# An antibody Fv against a putative SPP1-family phage head-tail adaptor from Rhizobiaceae

Target: MRTDTIDPGRMTARMELERPVDTPDGQGGISRAFVSAGALWTLIEPRVALITERAGEKIEHLEHDVWIRHRTDVSVGMRFRKGARLLAILSAFDPDESRRYLVCRCRETLR

Starting Fv, numbered sequentially along each chain: VH: QVQLVQSGSELKKPGASVRISCKASGYTFTDYTINWVRQAPGQGLEWMGWINADTGKLTYAQAFTGRFVFSLDTSVNTAYLQINSLEAGDTAVYYCARDDQKGNEYEEYWGQGTLVTVSS VL: QSALTQPPSASGSPGQSVTISCTGTSSDDVFWAFVSWYQQHPGSAPKLIIYEVDERPSGVPDRFSGSKSGNTASLTVSGLQAEDEADYYCSSLTRSLDDVFGGGTKLTVL

Computed backbone of the complex, before any changes:
Amino acid sequence: MRTDTIDPGRMTARMELERPVDTPDGQGGISRAFVSAGALWTLIEPRVALITERAGEKIEHLEHDVWIRHRTDVSVGMRFRKGARLLAILSAFDPDESRRYLVCRCRETLR
Amino acid sequence: QVQLVQSGSELKKPGASVRISCKASGYTFTDYTINWVRQAPGQGLEWMGWINADTGKLTYAQAFTGRFVFSLDTSVNTAYLQINSLEAGDTAVYYCARDDQKGNEYEEYWGQGTLVTVSS
Amino acid sequence: QSALTQPPSASGSPGQSVTISCTGTSSDDVFWAFVSWYQQHPGSAPKLIIYEVDERPSGVPDRFSGSKSGNTASLTVSGLQAEDEADYYCSSLTRSLDDVFGGGTKLTVL
């Protein structure tokens, strides 16, 4: 969408790319943590806000397209972090097949 | 390691054609995209477009549609730029370039450039 | 006409710092997350010195730094040395997914 004004949800941002790491918790299960895969500049384009309900609690989700320079180490299960904001990567694709950029479809859970 | 070696300089007359080669080594050629960049004497850099070495998909910058043709020969790991119906304004150094996008590290590799001189 | 405007020249004395600007004609036309800077000595191919606004490739001295604010990116070269005398180009991605270069800045070390 092209506008004459700044879209408040569309921004460039310095974000941390994170990779999940599962470790045994000593009780037969796992503990999931995230480790840094480095910080990078991103262009965040918001797409849609969704509200779901679980156990009587409303949960708001935002979906974003996050543009980054092309790289081969981005996969589903990773996330972008900026402070308390976490954007889970749901898919990634090369928008023009030039192998210069990736568009990551991300979901952010607010509540 | 990674190298892009271009063909030597060319002196041509208007109306002729030229084909510049860009031979890649030190990596899997089909994993990357080759960009072409022009620099006229004393001028700045101009992006000409790209060709995906796996699929052959390509794009030309608008100023370079028509007489400029990107192509590949993957059997010899080589990209080509052909310029048809040469004009004096085509006098320039032409570069091929490839980027390397590994996780946190990013590098670019450039050919040495090929000077094409178009003179009557 | 380039969508990125650079001053045509800049200069400084050895040991000083110089900042070269790169300004977009419209913020809608340039993706500032993808600004790169190139150094080019006479007779040589361009060399990438900054990518993604402020990242340095391996082997590039830390006296080269990048930043952005609004629709302007900046390259700062600190601790100037004679070897820094070169042409410097910014580049970025337009909304149409074309790469674009600035017009270049000739840096002279006095």
């Amino acid at each position: 969408m092209r506008t004459d004004t700044i879209d408040p949800g569309r921004m460039t941002a310095r974000m941390e790319l994170e990779r999940p790491v599962d470790t045994p918790d000593g009780q037969g299960g796992i503990s999931r943590a995230f480790v840094s895969a480095g910080a990078l500049w991103t262009l965040i384009e918001p797409r849609v806000a969704l509200i779901t309900e679980r156990a009587g609690e409303k949960i708001e989700h935002l979906e974003h397209d996050v543009w980054i320079r092309h790289r081969t180490d981005v996969s589903v299960g990773m996330r972008f972090r900026k402070g308390a904001r976490l954007l889970a990567i749901l898919s990634a694709f090369d928008p023009d097949e030039s192998r210069r950029y990736l568009v990551c479809r991300c979901r952010e859970t607010l509540r | 390691q990674v190298q892009l070696v271009q063909s030597g300089s060319e002196l041509k007359k208007p109306g002729a054609s030229v084909r510049i080669s860009c031979k890649a080594s030190g990596y899997t050629f089909t994993d990357y995209t080759i960009n072409w960049v022009r620099q006229a004497p004393g001028q700045g850099l101009e992006w000409m477009g790209w060709i995906n070495a796996d699929t052959g998909k390509l794009t030309y910058a608008q100023a370079f549609t028509g007489r400029f043709v990107f192509s590949l020969d993957t059997s010899v790991n080589t990209a080509y730029l052909q310029i048809n119906s040469l004009e004096a304004g085509d006098t320039a150094v032409y570069y091929c370039a490839r980027d390397d996008q590994k996780g946190n590290e990013y590098e670019e590799y450039w050919g040495q450039g090929t000077l094409v001189t178009v003179s009557s | 006409q380039s969508a990125l405007t650079q001053p045509p020249s800049a200069s400084g004395s050895p040991g000083q710092s110089v900042t070269i600007s790169c300004t977009g004609t419209s913020s809608d036309d340039v993706f500032w997350a993808f600004v790169s800077w190139y150094q080019q000595h006479p007779g040589s191919a361009p060399k990438l010195i900054i990518y993604e606004v402020d990242e340095r490739p391996s082997g590039v001295p830390d006296r080269f730094s990048g930043s952005k604010s609004g629709n302007t990116a900046s390259l700062t070269v600190s601790g100037l040395q004679a070897e820094d005398e070169a042409d410097y180009y910014c580049s970025s991605l337009t909304r149409s997914l074309d790469d674009v270069f600035g017009g270049g800045t000739k840096l002279t070390v006095l």

All structures and binding outcomes here are computer predictions, not measurements.

## Around target S98, W41 and H70

VH T33 hydrogen-bonds to the backbone of target S98, and VL E55 forms a salt bridge with target R14. With VH T33V and VL E55S, is binding tightened or loosened?

Seemingly neither, in the model, so the starting design remains the reference on which mutants are built. VH V33 rests against target S98 and R99, while VL S55 has no steady partner. The lost polar links may be dispensable, or the changes may offset each other.

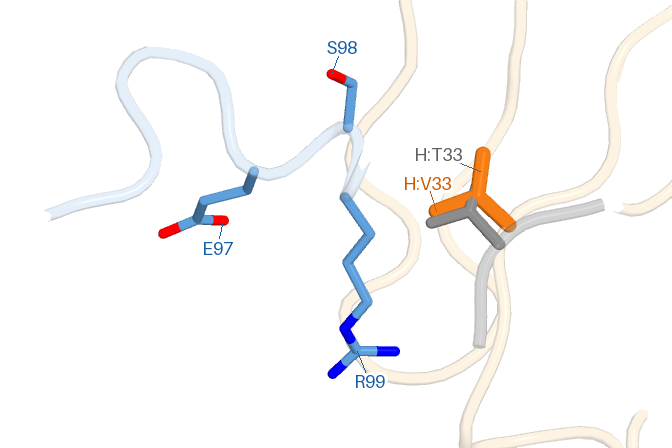
VH T33V beside target E97, S98 and R99, with the old side chain gray, the new one orange and the target blue. In every panel, a dashed line is a polar contact in that particular model; some don't hold up in repeat predictions, and the text doesn't count them.

VL V53, in CDR-L2, lies against target W41. Is V53I a neutral change for binding?

No, it is predicted to be beneficial, and this mutant becomes the reference. VL I53 keeps the contact, and VL D54 settles against the same tryptophan as VL K68 leaves it. The extra carbon probably covers the broad indole ring better.

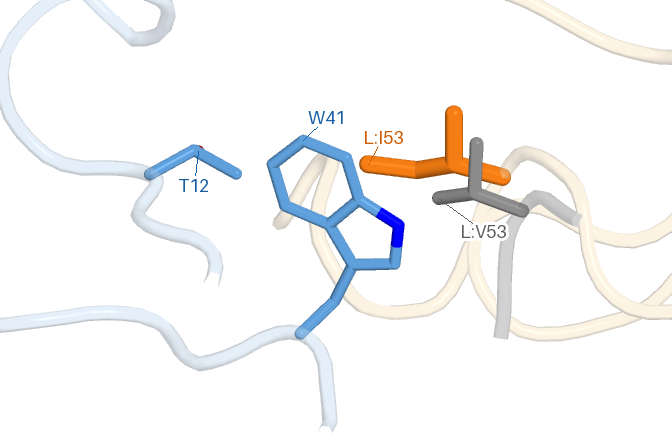
VL V53I with target T12 and W41.

In CDR-H3, VH Q101 skims target R69, H70 and R71, while VH N104 hydrogen-bonds to target R71 and the A37 backbone. Would one anticipate VH Q101H/N104D to bind less well than the reference?

No, comparable binding is predicted, and neither change is kept. VH H101 meets target H70, but VH D104 makes only glancing contact, so a small gain may balance a small loss.

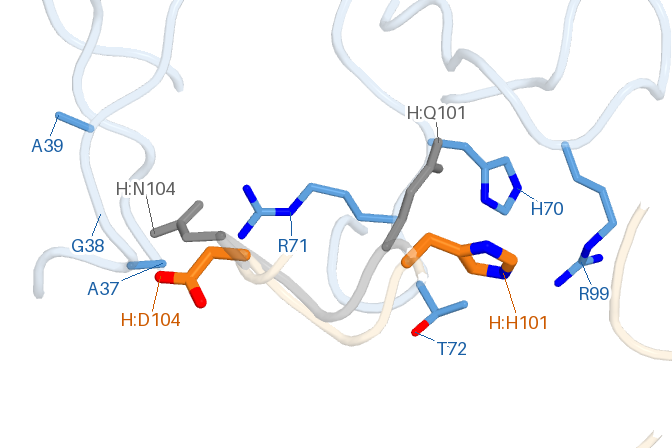
VH Q101H/N104D near target A37, H70, R71 and T72.

VL W32, in CDR-L1, only grazes target T12. Suppose W32T were introduced: what would happen to binding?

It is predicted to weaken, so the tryptophan stays. The threonine also grazes target T12, but VL A33 loses target W41 and T42, and VL D54 no longer lies against that W41. The large ring may work indirectly, holding its neighbors in position.

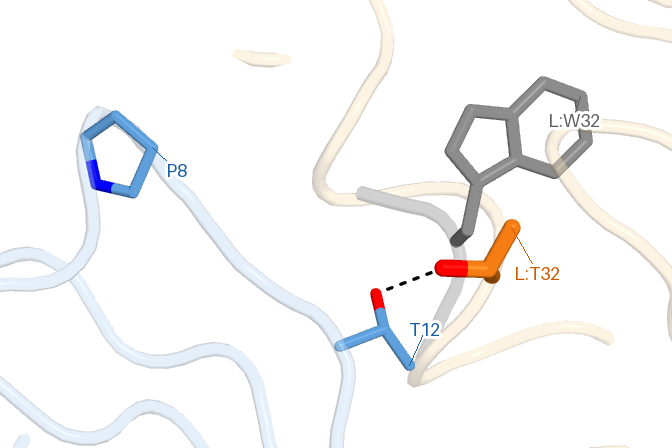
VL W32T with target P8 and T12.

## Target R99 to Y101, and the W41 edge

VH T33 bonds to the target S98 backbone, and VH Q101 lies loosely by target H70. Does VH T33K/Q101Y tighten or loosen binding?

It loosens it greatly, by the look of the prediction, and is discarded. VH Y101 reaches target H70, while VH K33 puts a positive charge beside target R100. New salt bridges form elsewhere, but VL L97 loses its backbone bond to that arginine. Repulsion and crowding by the lysine are plausible causes, though the tyrosine may share the blame.

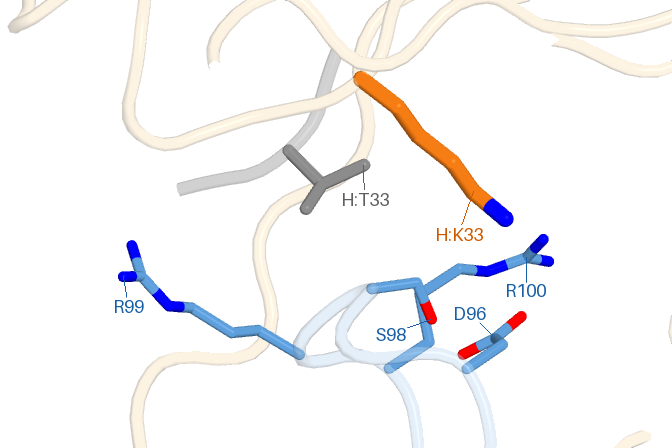
VH T33K among target D96, S98, R99 and R100.

VL L93, in CDR-L3, leans on target Y101. Is L93I neutral for binding?

Yes, it is predicted to be neutral, and the reference stands. Isoleucine touches the same ring, which apparently accepts either branching of an equally large hydrophobic side chain.

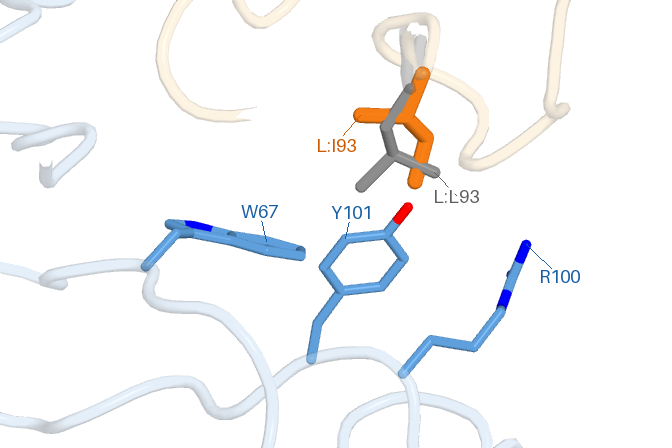
VL L93I with target W67, R100 and Y101.

VH D31 hydrogen-bonds through its backbone to target R99, and VL I53 covers target W41. Would one expect VH D31E with VL I53V to bind less well than the reference?

Yes, weaker binding is expected, and both are dropped. The backbone bond survives, and the valine still touches target W41, rejoined by VL K68. Since V53I helped on its own, its reversal is the likelier cause.

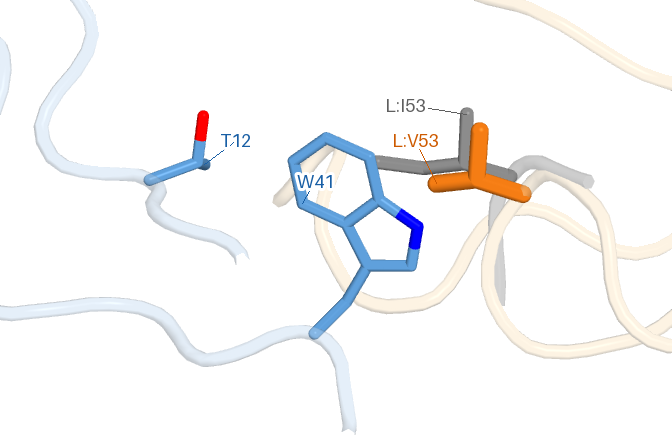
VL I53V with target T12 and W41.

VH D99 sits at the fringe of target R99 and R100, while VL D99 forms a salt bridge with target R100 and a hydrogen bond with Y101. What would VH D99Y with VL D99W do to binding?

It would likely improve it, according to the model, and this mutant becomes the reference. Both rings lie against target R100, and VH N35 now hydrogen-bonds to it. New bonds also join VH T55 to target E97 and the VH G103 backbone to target R69. Aromatic rings suit arginine's flat, charged end, which may outweigh the lost salt bridge, though this mutant cannot apportion the credit.

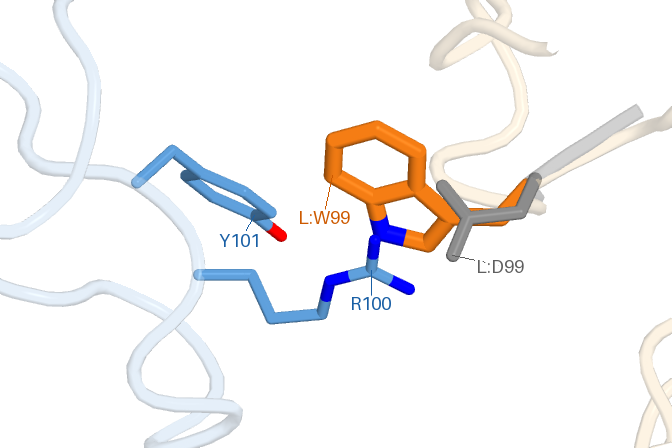
VL D99W with target R100 and Y101.

## Around target R69 and W67

The VH G103 backbone bonds to target R69. VL E52 forms a salt bridge with that arginine and hydrogen-bonds to target W41. With VH G103Q and VL E52Q, is binding tightened or loosened?

Neither, as modelled, so the reference is unchanged. VH Q103 keeps the backbone bond and reaches target D73, and the VH K102 backbone also bonds to target R69. VL Q52 still touches the arginine without a salt bridge, suggesting that the charge is not essential.

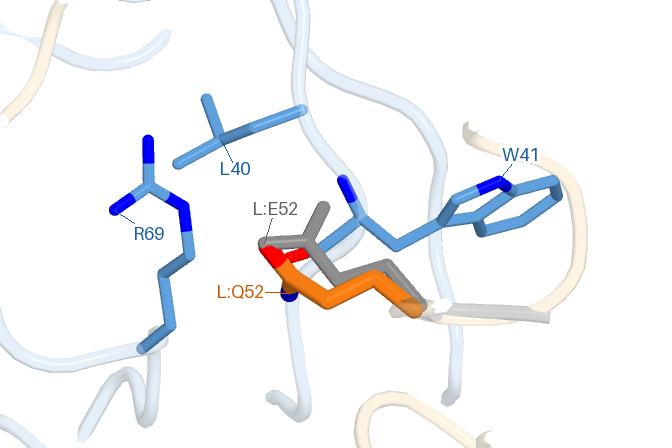
VL E52Q with target L40, W41 and R69.

VH G103 holds target R69 through its backbone, and VL E55 pairs with target R14. Is VH G103K with VL E55D neutral for binding?

Yes, it is computed to be neutral, and is not carried forward. The shorter acid keeps its salt bridge. VH K103 retains the backbone bond and reaches target D73 but nears the positive target R19, so attraction and repulsion may cancel.

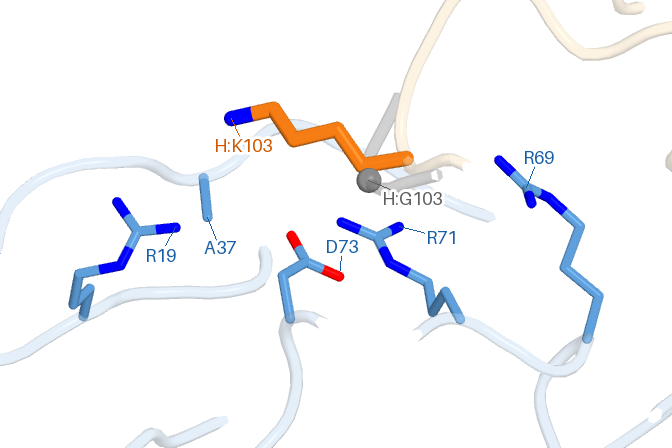
VH G103K near target R19, R69, R71 and D73.

VL I53 contacts target W41, and VL L97 spans target W67 and Y101. Would one anticipate VL I53V/L97V to bind less well than the reference?

Yes, the prediction is for weaker binding, and the mutant is set aside. VL V97 reaches only target Y101, and VL E52 loses its hydrogen bonds to target W41. Trimming both side chains probably loosens the fit, although the return of VL V53 could be enough by itself.

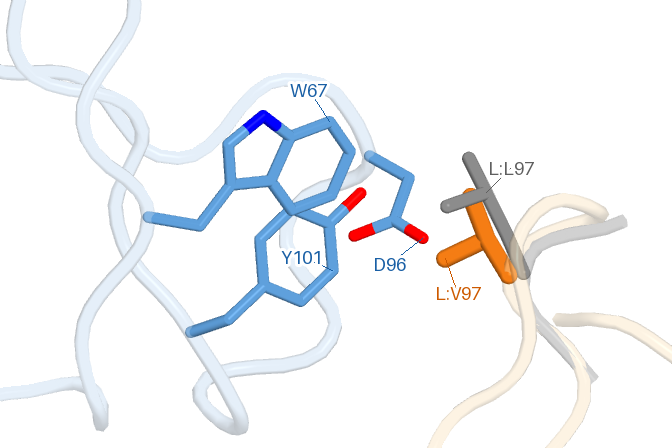
VL L97V with target W67, D96 and Y101.

VH G103 and VL E52 both engage target R69, by backbone bond and salt bridge respectively, and the glutamate also bonds to target W41. Suppose VH G103P and VL E52S were introduced: how would binding respond?

It is predicted to improve, making this the reference. VH P103 keeps the backbone bond and touches target D73, but so did glutamine and lysine. More distinctively, VH Q101 bonds backbone to backbone with target T72, and VL Y51 meets target R69 as VL S52 all but withdraws. Proline may steady CDR-H3 while serine makes room, but their effects are not separated.

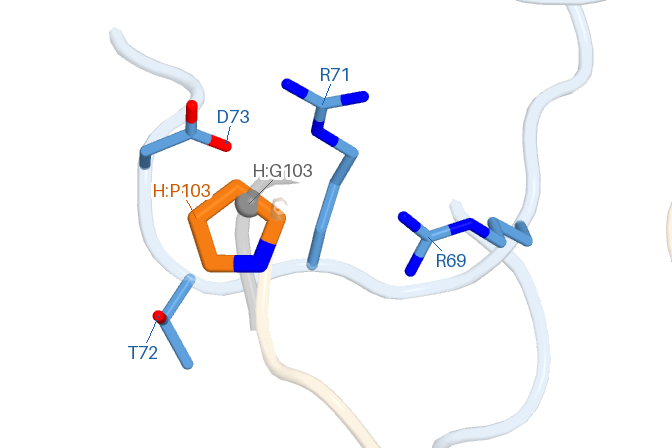
VH G103P with target R69, R71, T72 and D73.

## The target loop from E97 to R100

VH N52, in CDR-H2, hydrogen-bonds to the target E97 backbone. Does N52W tighten or loosen binding?

It loosens it sharply in the model, so the asparagine stays. The tryptophan lies against target R99, but the original bond is gone, along with the links from VH N35, D54 and T55 to target R100, R99 and E97 respectively. The bulky ring seems to disrupt a polar network, and new contacts elsewhere do not compensate.

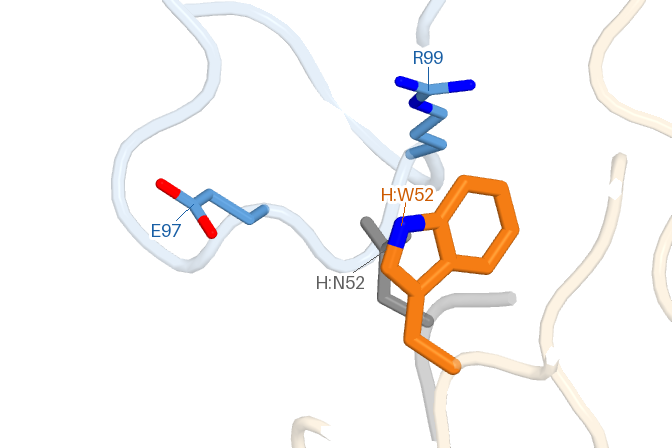
VH N52W with target E97 and R99.

VH Y106 rests on target R69, and VL L93 on target Y101. Is VH Y106F with VL L93Y neutral for binding?

No, it is predicted to be detrimental, and neither is kept. VH F106 retains its contact, and VL Y93 touches both target R100 and Y101, yet VH T55 and Q101 lose their bonds to target E97 and T72. The larger VL residue may crowd the site, though the missing VH hydroxyl could also matter.

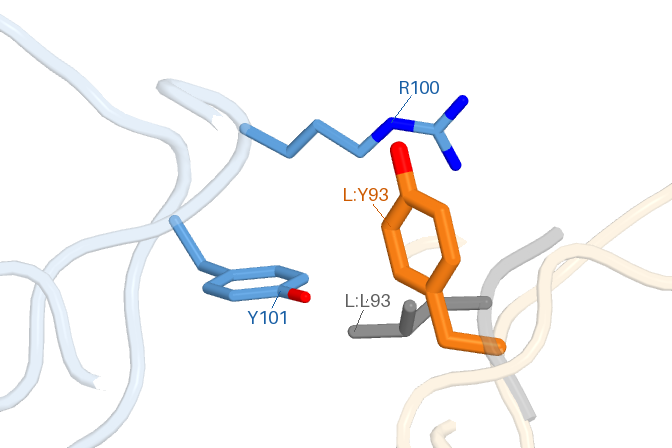
VL L93Y with target R100 and Y101.

VH Y99 lies against target R100, while VH Q101 touches target H70 and R99 and bonds to the T72 backbone. Would one expect VH Y99D/Q101H to bind less well than the reference?

Yes, weaker binding is expected, and the reference holds. VH H101 keeps target H70 but trades the T72 bond for one to the R99 backbone. VH D99 scarcely reaches target R100, and VH N35, T55 and P103 lose their hydrogen bonds. Q101H was tolerated in an earlier pairing, which points tentatively to the loss of the tyrosine.

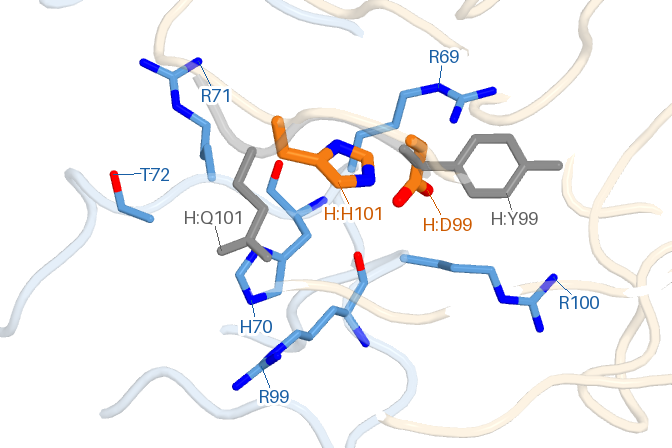
VH Y99D/Q101H near target R69, H70, T72, R99 and R100.

## The interface as a whole

The best design carries VH D99Y/G103P and VL E52S/V53I/D99W. It is predicted to bind far better than the start, with a confidently modelled interface.

Its sequence: VH: QVQLVQSGSELKKPGASVRISCKASGYTFTDYTINWVRQAPGQGLEWMGWINADTGKLTYAQAFTGRFVFSLDTSVNTAYLQINSLEAGDTAVYYCARYDQKPNEYEEYWGQGTLVTVSS VL: QSALTQPPSASGSPGQSVTISCTGTSSDDVFWAFVSWYQQHPGSAPKLIIYSIDERPSGVPDRFSGSKSGNTASLTVSGLQAEDEADYYCSSLTRSLDWVFGGGTKLTVL

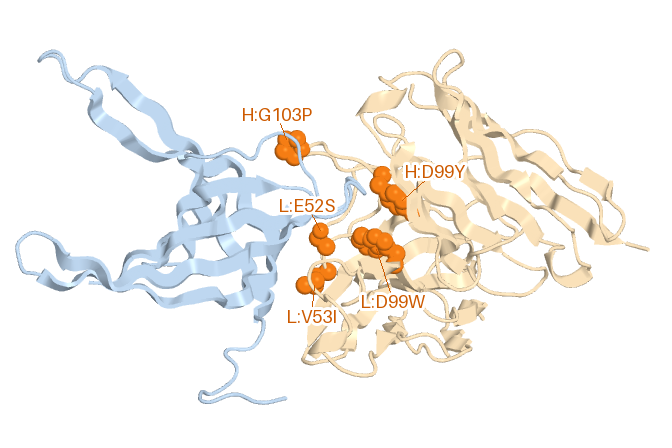
The final complex, with the target pale blue, the binder pale orange and the side chains that differ from the start as orange spheres.

The predictions favor aromatic rings at VH 99 and VL 99 around target R100, and isoleucine over valine at VL 53 against target W41. Target W67 and Y101 suit hydrophobic partners: VL F31, F34 and L97, with leucine or isoleucine at VL 93. Target E97 and S98 suit compact polar partners, above all VH N52. Around target R69, the favored arrangement is backbone bonding from CDR-H3, with VH P103 and a small VL S52 together.

The predictions discourage bulk at VH 52 and shrinking VL W32, despite its slight direct contact. Less certainly, they disfavor a positive charge at VH 33 and a ring at VL 93. Although the target surface is rich in arginine, close packing and backbone hydrogen bonds appear to serve better than the acids first placed opposite R69 and R100.